The target is a CoA-binding domain protein from Bacillota, possibly a single domain of a longer chain. Its site consists mostly of loops and the helices next to them, and mixes nonpolar side chains with polar and charged ones.

Target sequence: MKGDLADFLQKKRWAVVGASRDPQKYGHRIYFQLKELGYEVYAVNPNCQKIDGDPCYPSLSALPVLPEVVNIVVPPQVAERVVEEAIRLGIKRIWLQPGTESSAALEAAEKAGIWVVYGQCVLLASKPEEG

Starting minibinder, 91 residues: MKYLTEEEKKERKEVFEKAKKKFSDEEMEEKALEFIKDYFDGYEDYEDEFLKNIKKILGKKAGGKKLLEYLLEGELSNFFFEEFYEKIFKN

A model of the two together, with the target as the first chain:
């Protein structure tokens, strides 16, 4: 199901799958921009224990609470597995960053009745003015 | 993050052609392997399978220039290209 940008952006609790301590990675920029804007953001990255002093979790299943939106910024092959995990967890909203989507991931999310945003960058969409 | 335009892809290819003259095949392979490791960022089972498939396509003796060219012109050219480009060629 095609997600609405305004509906997604008004949700408070987010996970960023692919969050990173490396400032050259989009997962870093996304994680910190959403935090700066006041969102409750959980970092998911199996290679990271902490980001900015906050916990970094190895998977969506390891999160202490269910996120309202999952932003996905990992390769398509990994993103497909993250979508499958999100389905198992009952997550309702998935945001696939440009280039992370695949026919398999989109079809799986559609069949599960999950709202999906893709082809849009959350960094641009979340700014107060048009960027 | 955006999908690259055809013009942007052409510009990136021109820089890559210059880099091929600057770096040895061994240096280019190191850059490609570093990118693949960073691209998957701890999803090592995907990393290994991905590399095996590329080597199958390119041939066992394909060098680093051919490997990196495949990455830039293939599936990766439309995904994380800006991150890849900055890490590989800006230094």
């Amino acid at each position: 199901m095609k997600g609405d940008l305004a509906d997604f952006l008004q949700k408070k609790r987010w996970a960023v799958v692919g969050a990173s301590r490396d400032p050259q990675k989009y997962g870093h920029r996304i994680y910190f921009q959403l935090k700066e804007l006041g969102y409750e953001v959980y970092a998911v990255n199996p290679n990271c224990q902490k980001i900015d002093g906050d916990p970094c979790y190895p998977s969506l299943s390891a999160l202490p609470v269910l996120p309202e939106v999952v932003n996905i910024v990992v390769p398509p092959q990994v993103a497909e597995r993250v979508v499958e995990e999100a389905i198992r967890l009952g997550i309702k909203r998935i945001w696939l960053q440009p280039g992370t989507e695949s026919s398999a991931a989109l079809e799986a999310a559609e069949k599960a009745g999950i709202w999906v945003v893709y082809g849009q960058c959350v960094l641009l969409a979340s700014k107060p003015e048009e960027g | 993050m955006k999908y690259l335009t055809e013009e942007e892809k052409k510009e990136r290819k021109e820089v890559f052609e210059k880099a091929k003259k600057k770096f040895s095949d061994e240096e280019m392979e190191e850059k490609a392997l570093e990118f693949i490791k960073d691209y998957f960022d701890g999803y090592e089972d995907y990393e290994d399978e991905f590399l095996k498939n590329i080597k199958k396509i390119l041939g066992k003796k394909a060098g680093g220039k051919k490997l990196l060219e495949y990455l830039l012109e293939g599936e990766l050219s439309n995904f994380f290209f800006e991150e890849f480009y900055e890490k590989i060629f800006k230094n």

Every structure and outcome here is a computed prediction, and none has been measured experimentally.

Introducing E82A into the starting binder loosens its predicted grip on the target. Binder Glu82, in helix 5, hydrogen bonds to target Tyr26 and rests against it. Alanine cannot supply that side-chain bond, which may be why the variant has no reliable pose.

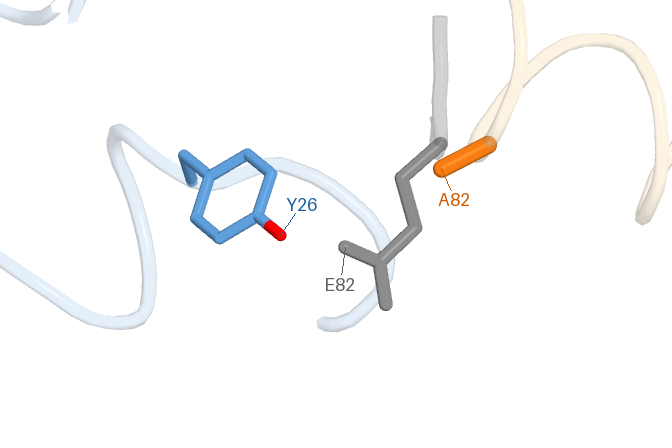
E82A overlaid on the earlier pose near target Tyr26, with the old side chain gray, the new one orange and target residues blue. The close-ups each come from a single predicted structure, whose polar contacts are dashed; the text follows the consensus of the predictions, so the two can differ.

With E83K, the binder is predicted to hold the target more loosely. Binder Glu83 lies against target Lys25 and Tyr26 and hydrogen bonds to the Tyr26 backbone. The variant's placement is uncertain, but lysine cannot accept that bond and would bring positive charge close to Lys25.

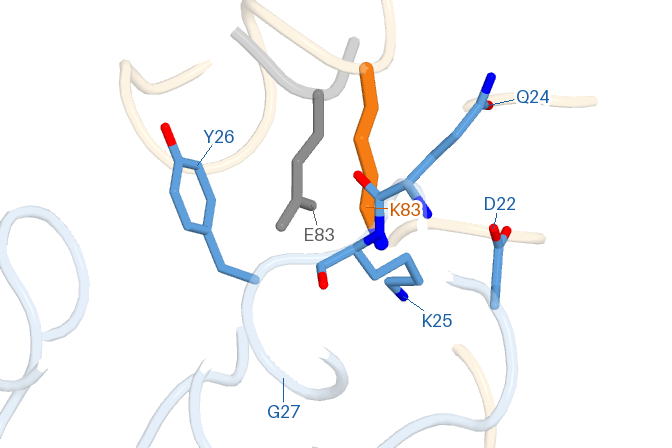
E83K overlaid on the earlier pose near target Gln24, Lys25 and Tyr26.

The G42Y variant's modelled grip is looser than before. Binder Gly42 sits in a loop that just brushes target Pro46 and Asn47. No dependable pose emerges with tyrosine, so the loop may lack room for a ring or need glycine's backbone freedom.

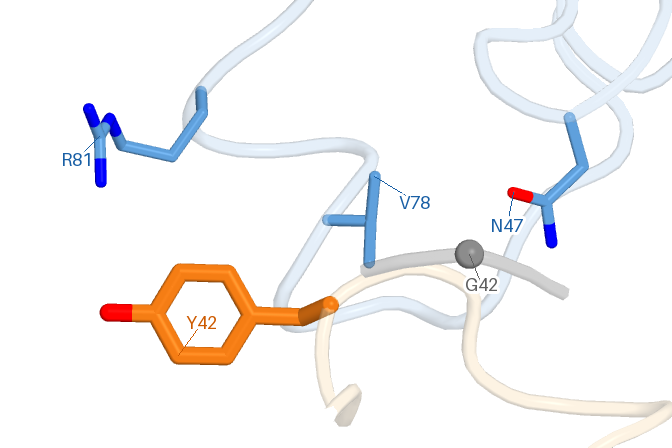
G42Y overlaid on the earlier pose near target Asn47, Val78 and Arg81.

The Y39Q variant is expected to bind worse. Binder Tyr39, in helix 2, leans on target Pro75, and aromatic rings generally pair well with proline. Glutamine offers no such flat face, a plausible reason the complex becomes uncertain.

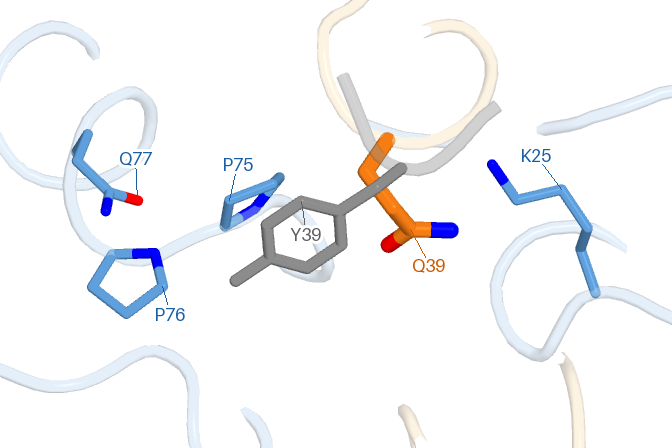
Y39Q overlaid on the earlier pose near target Pro75, Pro76 and Gln77.

E83L probably makes a worse binder, according to the prediction. Leucine could in principle cover target Lys25 and Tyr26 as binder Glu83 does, but it lacks both the charge and the ability to bond to the Tyr26 backbone. The design finds no convincing pose, suggesting that nonpolar bulk is not enough here.

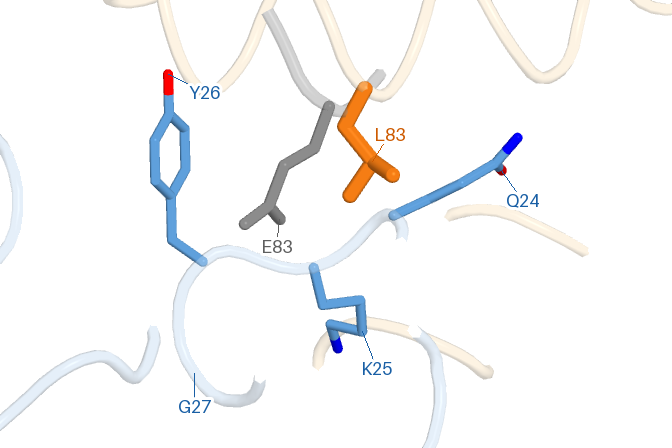
E83L overlaid on the earlier pose near target Lys25 and Tyr26.

Making the Y46L swap in the starting binder improves its predicted grip. Binder Tyr46, in helix 3, contacts target Gln77, Val78 and Arg81, while leucine keeps only Val78 and Arg81. Elsewhere, binder Tyr39 gains a hydrogen bond to target Gln77, and binder Asp45 a salt bridge to target Arg81. Packing is lost between binder Phe40 and target Pro75, and between binder Glu82 and target Tyr26. The smaller side chain may let its neighbours reach polar partners while still covering Val78. This design becomes the current lead.

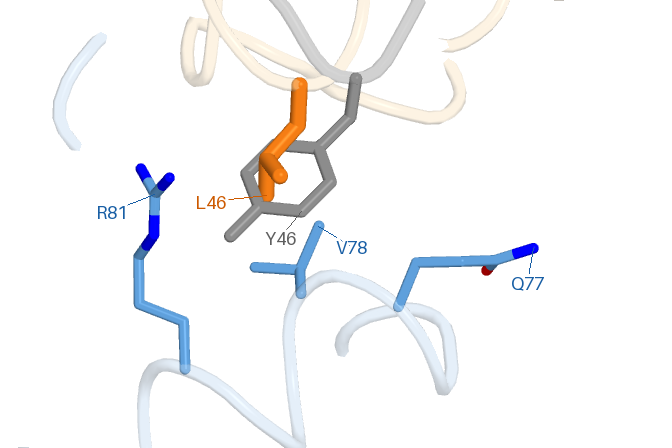
Y46L beside target Gln77, Val78 and Arg81.

With Y43E, the current lead is predicted to bind far more loosely. Binder Tyr43 reaches from a loop onto target Pro46 and Val78. Glutamate would put a charge against this nonpolar patch and remove the ring covering it, which likely explains why no trustworthy pose remains.

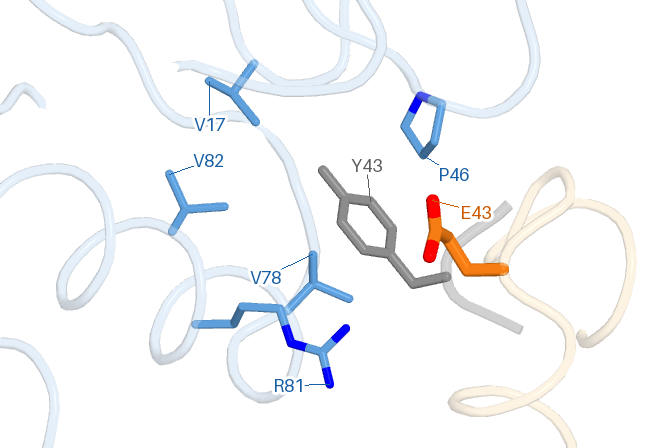
Y43E overlaid on the earlier pose near target Val17, Pro46 and Val78.

The F79M variant's computed grip is tighter than the current lead's. In that lead, binder Phe79 in helix 5 touches target Val73, Pro98, Gly99 and Thr100. Methionine keeps Val73 and trades the rest for target Tyr26. Binder Ser77 now meets target Gly99, while binder Met1 loses target Tyr26, Gln97 and Pro98. A flexible nonpolar chain may fit between Tyr26 and Val73 better than a rigid ring. The current lead now carries Y46L and F79M.

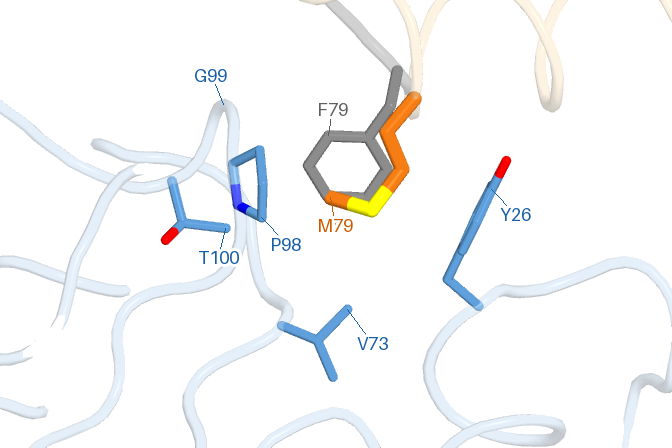
F79M among target Tyr26, Val73, Pro98, Gly99 and Thr100.

The G42I variant is predicted to bind far worse. Where binder Gly42 only grazes target Pro46 and Asn47, isoleucine adds bulk and restricts the backbone, and the binder cannot be placed reliably. Together with the tyrosine result, this suggests that the loop needs a small or flexible residue.

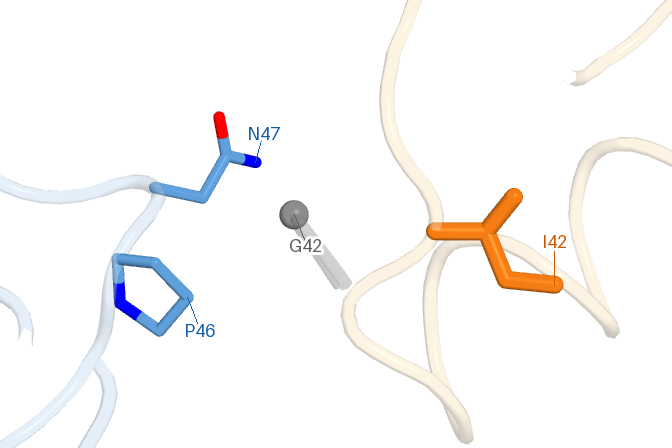
G42I overlaid on the earlier pose near target Pro46 and Asn47.

E86N is modelled as probably a better binder. Binder residue 86, in helix 5, makes only glancing contact with target Gln24, whether it is glutamate or asparagine. The swap removes a negative charge, but the contacts do not explain the gain. It joins Y46L and F79M in the current lead.

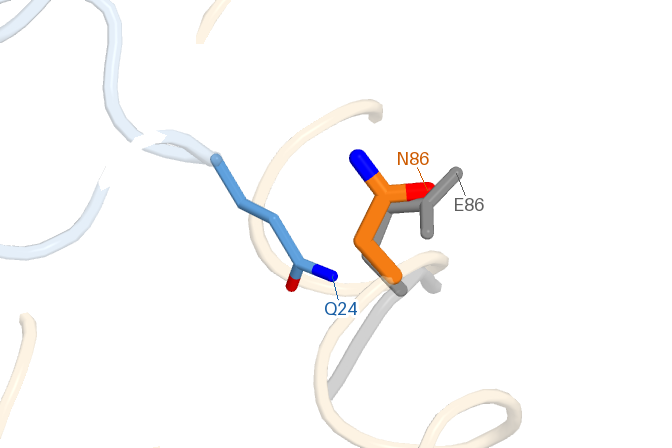
E86N beside target Gln24.

Adding D38A to the current lead greatly loosens its predicted grip. Binder Asp38, in helix 2, holds target Lys25 through a salt bridge and a hydrogen bond from its own backbone. With alanine, the binder takes a different pose, in which Ala38 bonds backbone to backbone with target Tyr26. The charge pair may therefore help set the binder's orientation.

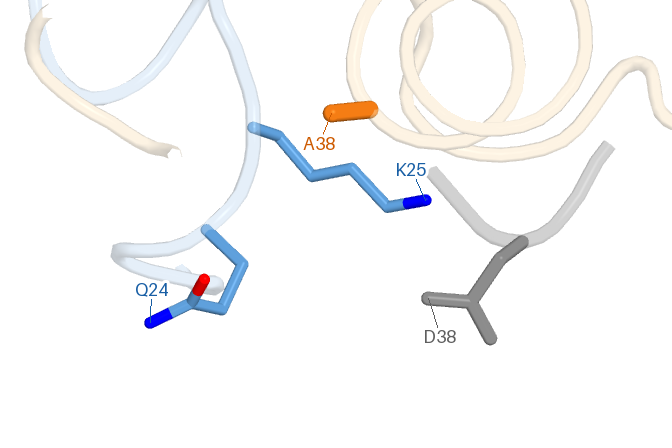
D38A near target Gln24 and Lys25, with the old binder overlaid on the new pose.

With F50V, binding is expected to be much looser. Binder Phe50, in helix 3, hardly reaches target Gln77, so direct contact does not account for the loss of a reliable pose. The ring may instead support the binder's own fold, filling space that valine cannot.

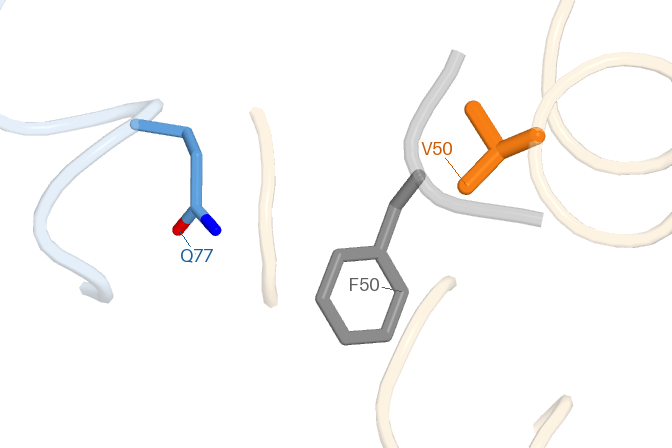
F50V overlaid on the earlier pose near target Gln77.

The E83K variant, this time built on the current lead, has a far looser predicted grip. Binder Glu83 still contacts target Lys25 and Tyr26 and bonds to the Tyr26 backbone, and lysine again leaves the pose in doubt. The swaps carried forward apparently do not make charge reversal tolerable.

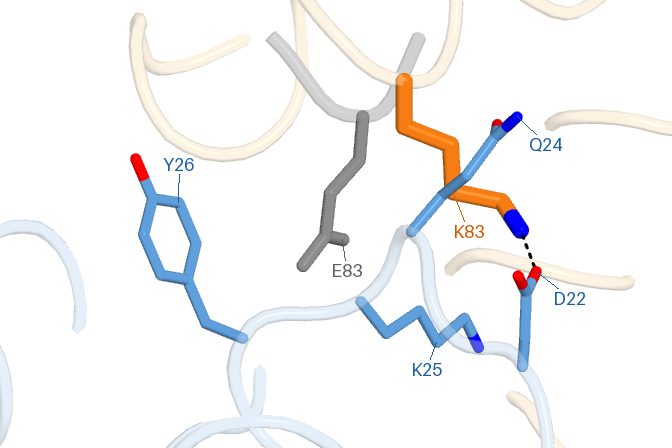
E83K near target Asp22, Gln24, Lys25 and Tyr26.

The L46T variant is computed to bind far worse, and its placement is unreliable. Binder Leu46 lies against target Val78 and Arg81, and threonine is probably too short and polar to do the same. Leucine's advantage over tyrosine thus seems to depend on shape and nonpolar reach as well as smaller size.

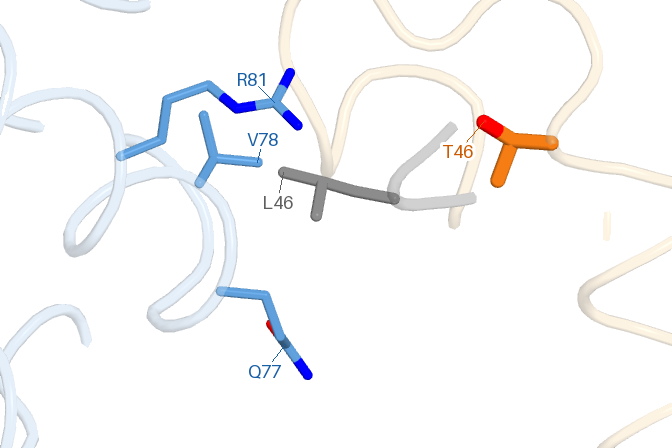
L46T overlaid on the earlier pose near target Gln77, Val78 and Arg81.

E83F probably gives a much worse binder, as modelled. Binder Phe83 settles against target Gln24 and Lys25, giving up glutamate's contact with target Tyr26 and the bond to its backbone. Binder Glu82 also stops packing against Tyr26. Aromatic contact appears to be a poor substitute for the polar anchor.

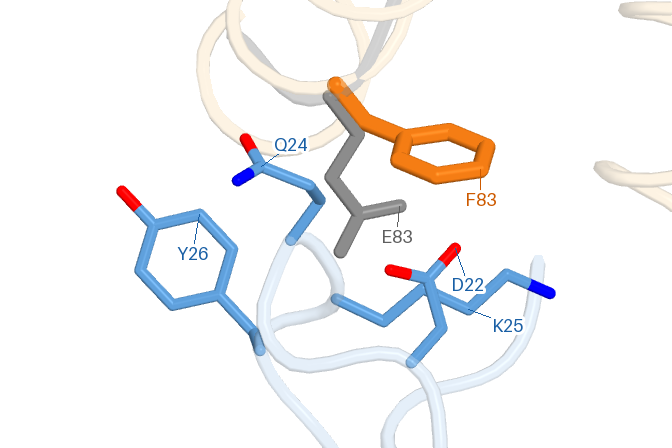
E83F near target Gln24, Lys25 and Tyr26.

Putting M79I into the current lead weakens its predicted hold. Binder Met79 spans target Tyr26 and Val73, whereas isoleucine reaches only Tyr26. Binder Ser77 gains a hydrogen bond to the backbone of target Gly99, but binder Glu83 loses its packing against Tyr26. The shorter, branched chain seems less able to bridge this part of the site.

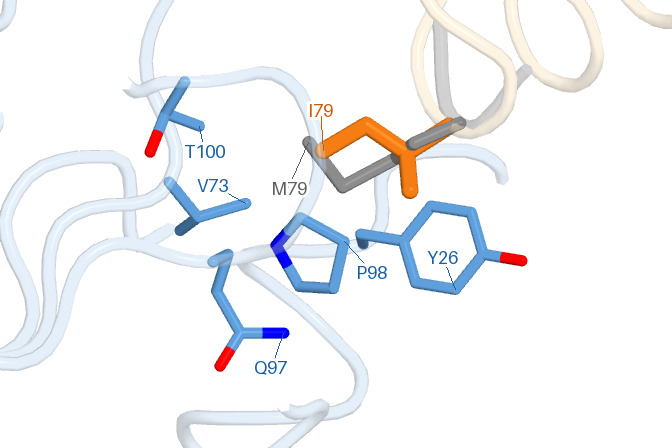
M79I among target Tyr26, Val73 and Pro98.

With E83G, the binder is predicted to hold the target much more loosely. Binder Gly83 merely skims target Gln24, losing glutamate's contacts with target Lys25 and Tyr26, hydrogen bond included. Binder Glu82 again loses its packing against Tyr26. Since removing the side chain also hurts, crowding alone is unlikely to explain the other results at this position.

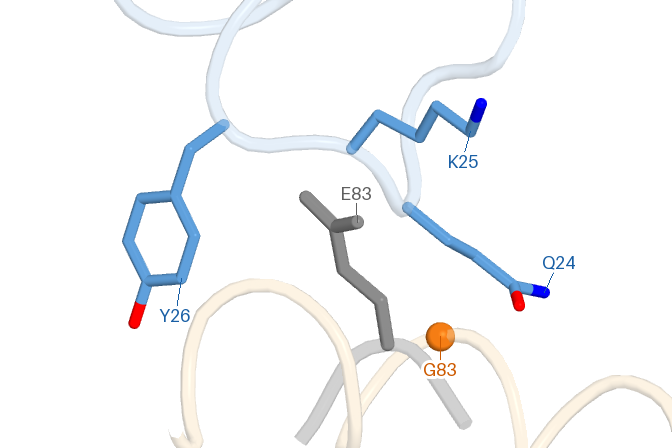
E83G near target Gln24, Lys25 and Tyr26.

The best design in the series carries Y46L, F79M and E86N. It is predicted to bind far better than the starting binder, and its interface is modelled with confidence.

Final sequence: MKYLTEEEKKERKEVFEKAKKKFSDEEMEEKALEFIKDYFDGYEDLEDEFLKNIKKILGKKAGGKKLLEYLLEGELSNMFFEEFYNKIFKN

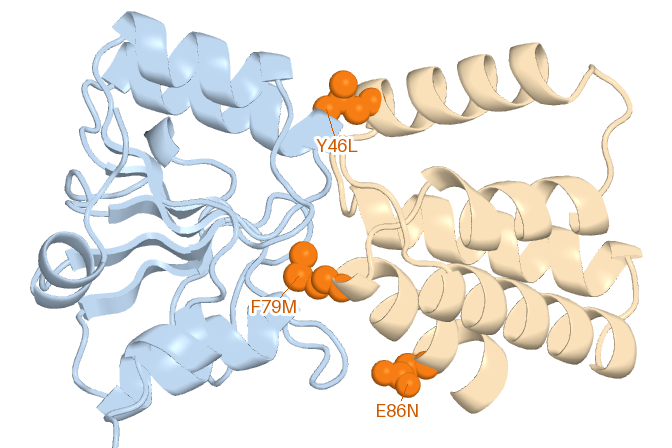
The whole final complex, with the target pale blue, the binder pale orange and the side chains changed by Y46L, F79M and E86N as orange spheres.

Around target Lys25 and Tyr26, the predictions favor acidic binder side chains. Binder Asp38 and Asp41 pair with Lys25, while binder Glu82 and Glu83 hydrogen bond to Tyr26. Asp41, which also bonds to target Asn45 and Asn47, is untested, but every swap tried at binder positions 38, 82 and 83 lowers predicted binding. The preference does not extend to binder position 86 at the rim, where asparagine ranks above glutamate.

The nonpolar parts of the site appear to want closely matched shapes. The predictions favor aromatic rings at binder position 39, against target Pro75, and at binder position 43, against target Pro46 and Val78. They prefer a medium aliphatic chain, binder Leu46, against target Val78 and Arg81, and a flexible one, binder Met79, between target Tyr26 and Val73. Binder Phe40 and Phe80 add packing and binder Asp45 pairs with target Arg81, though no swap tests them.

On the binder, the predictions argue against removing the tested acids near Lys25 and Tyr26, using smaller polar residues at 39, 43 or 46, adding bulk at Gly42, or shrinking Phe50. Those last two positions scarcely meet the target, yet both appear to matter to the modelled complex.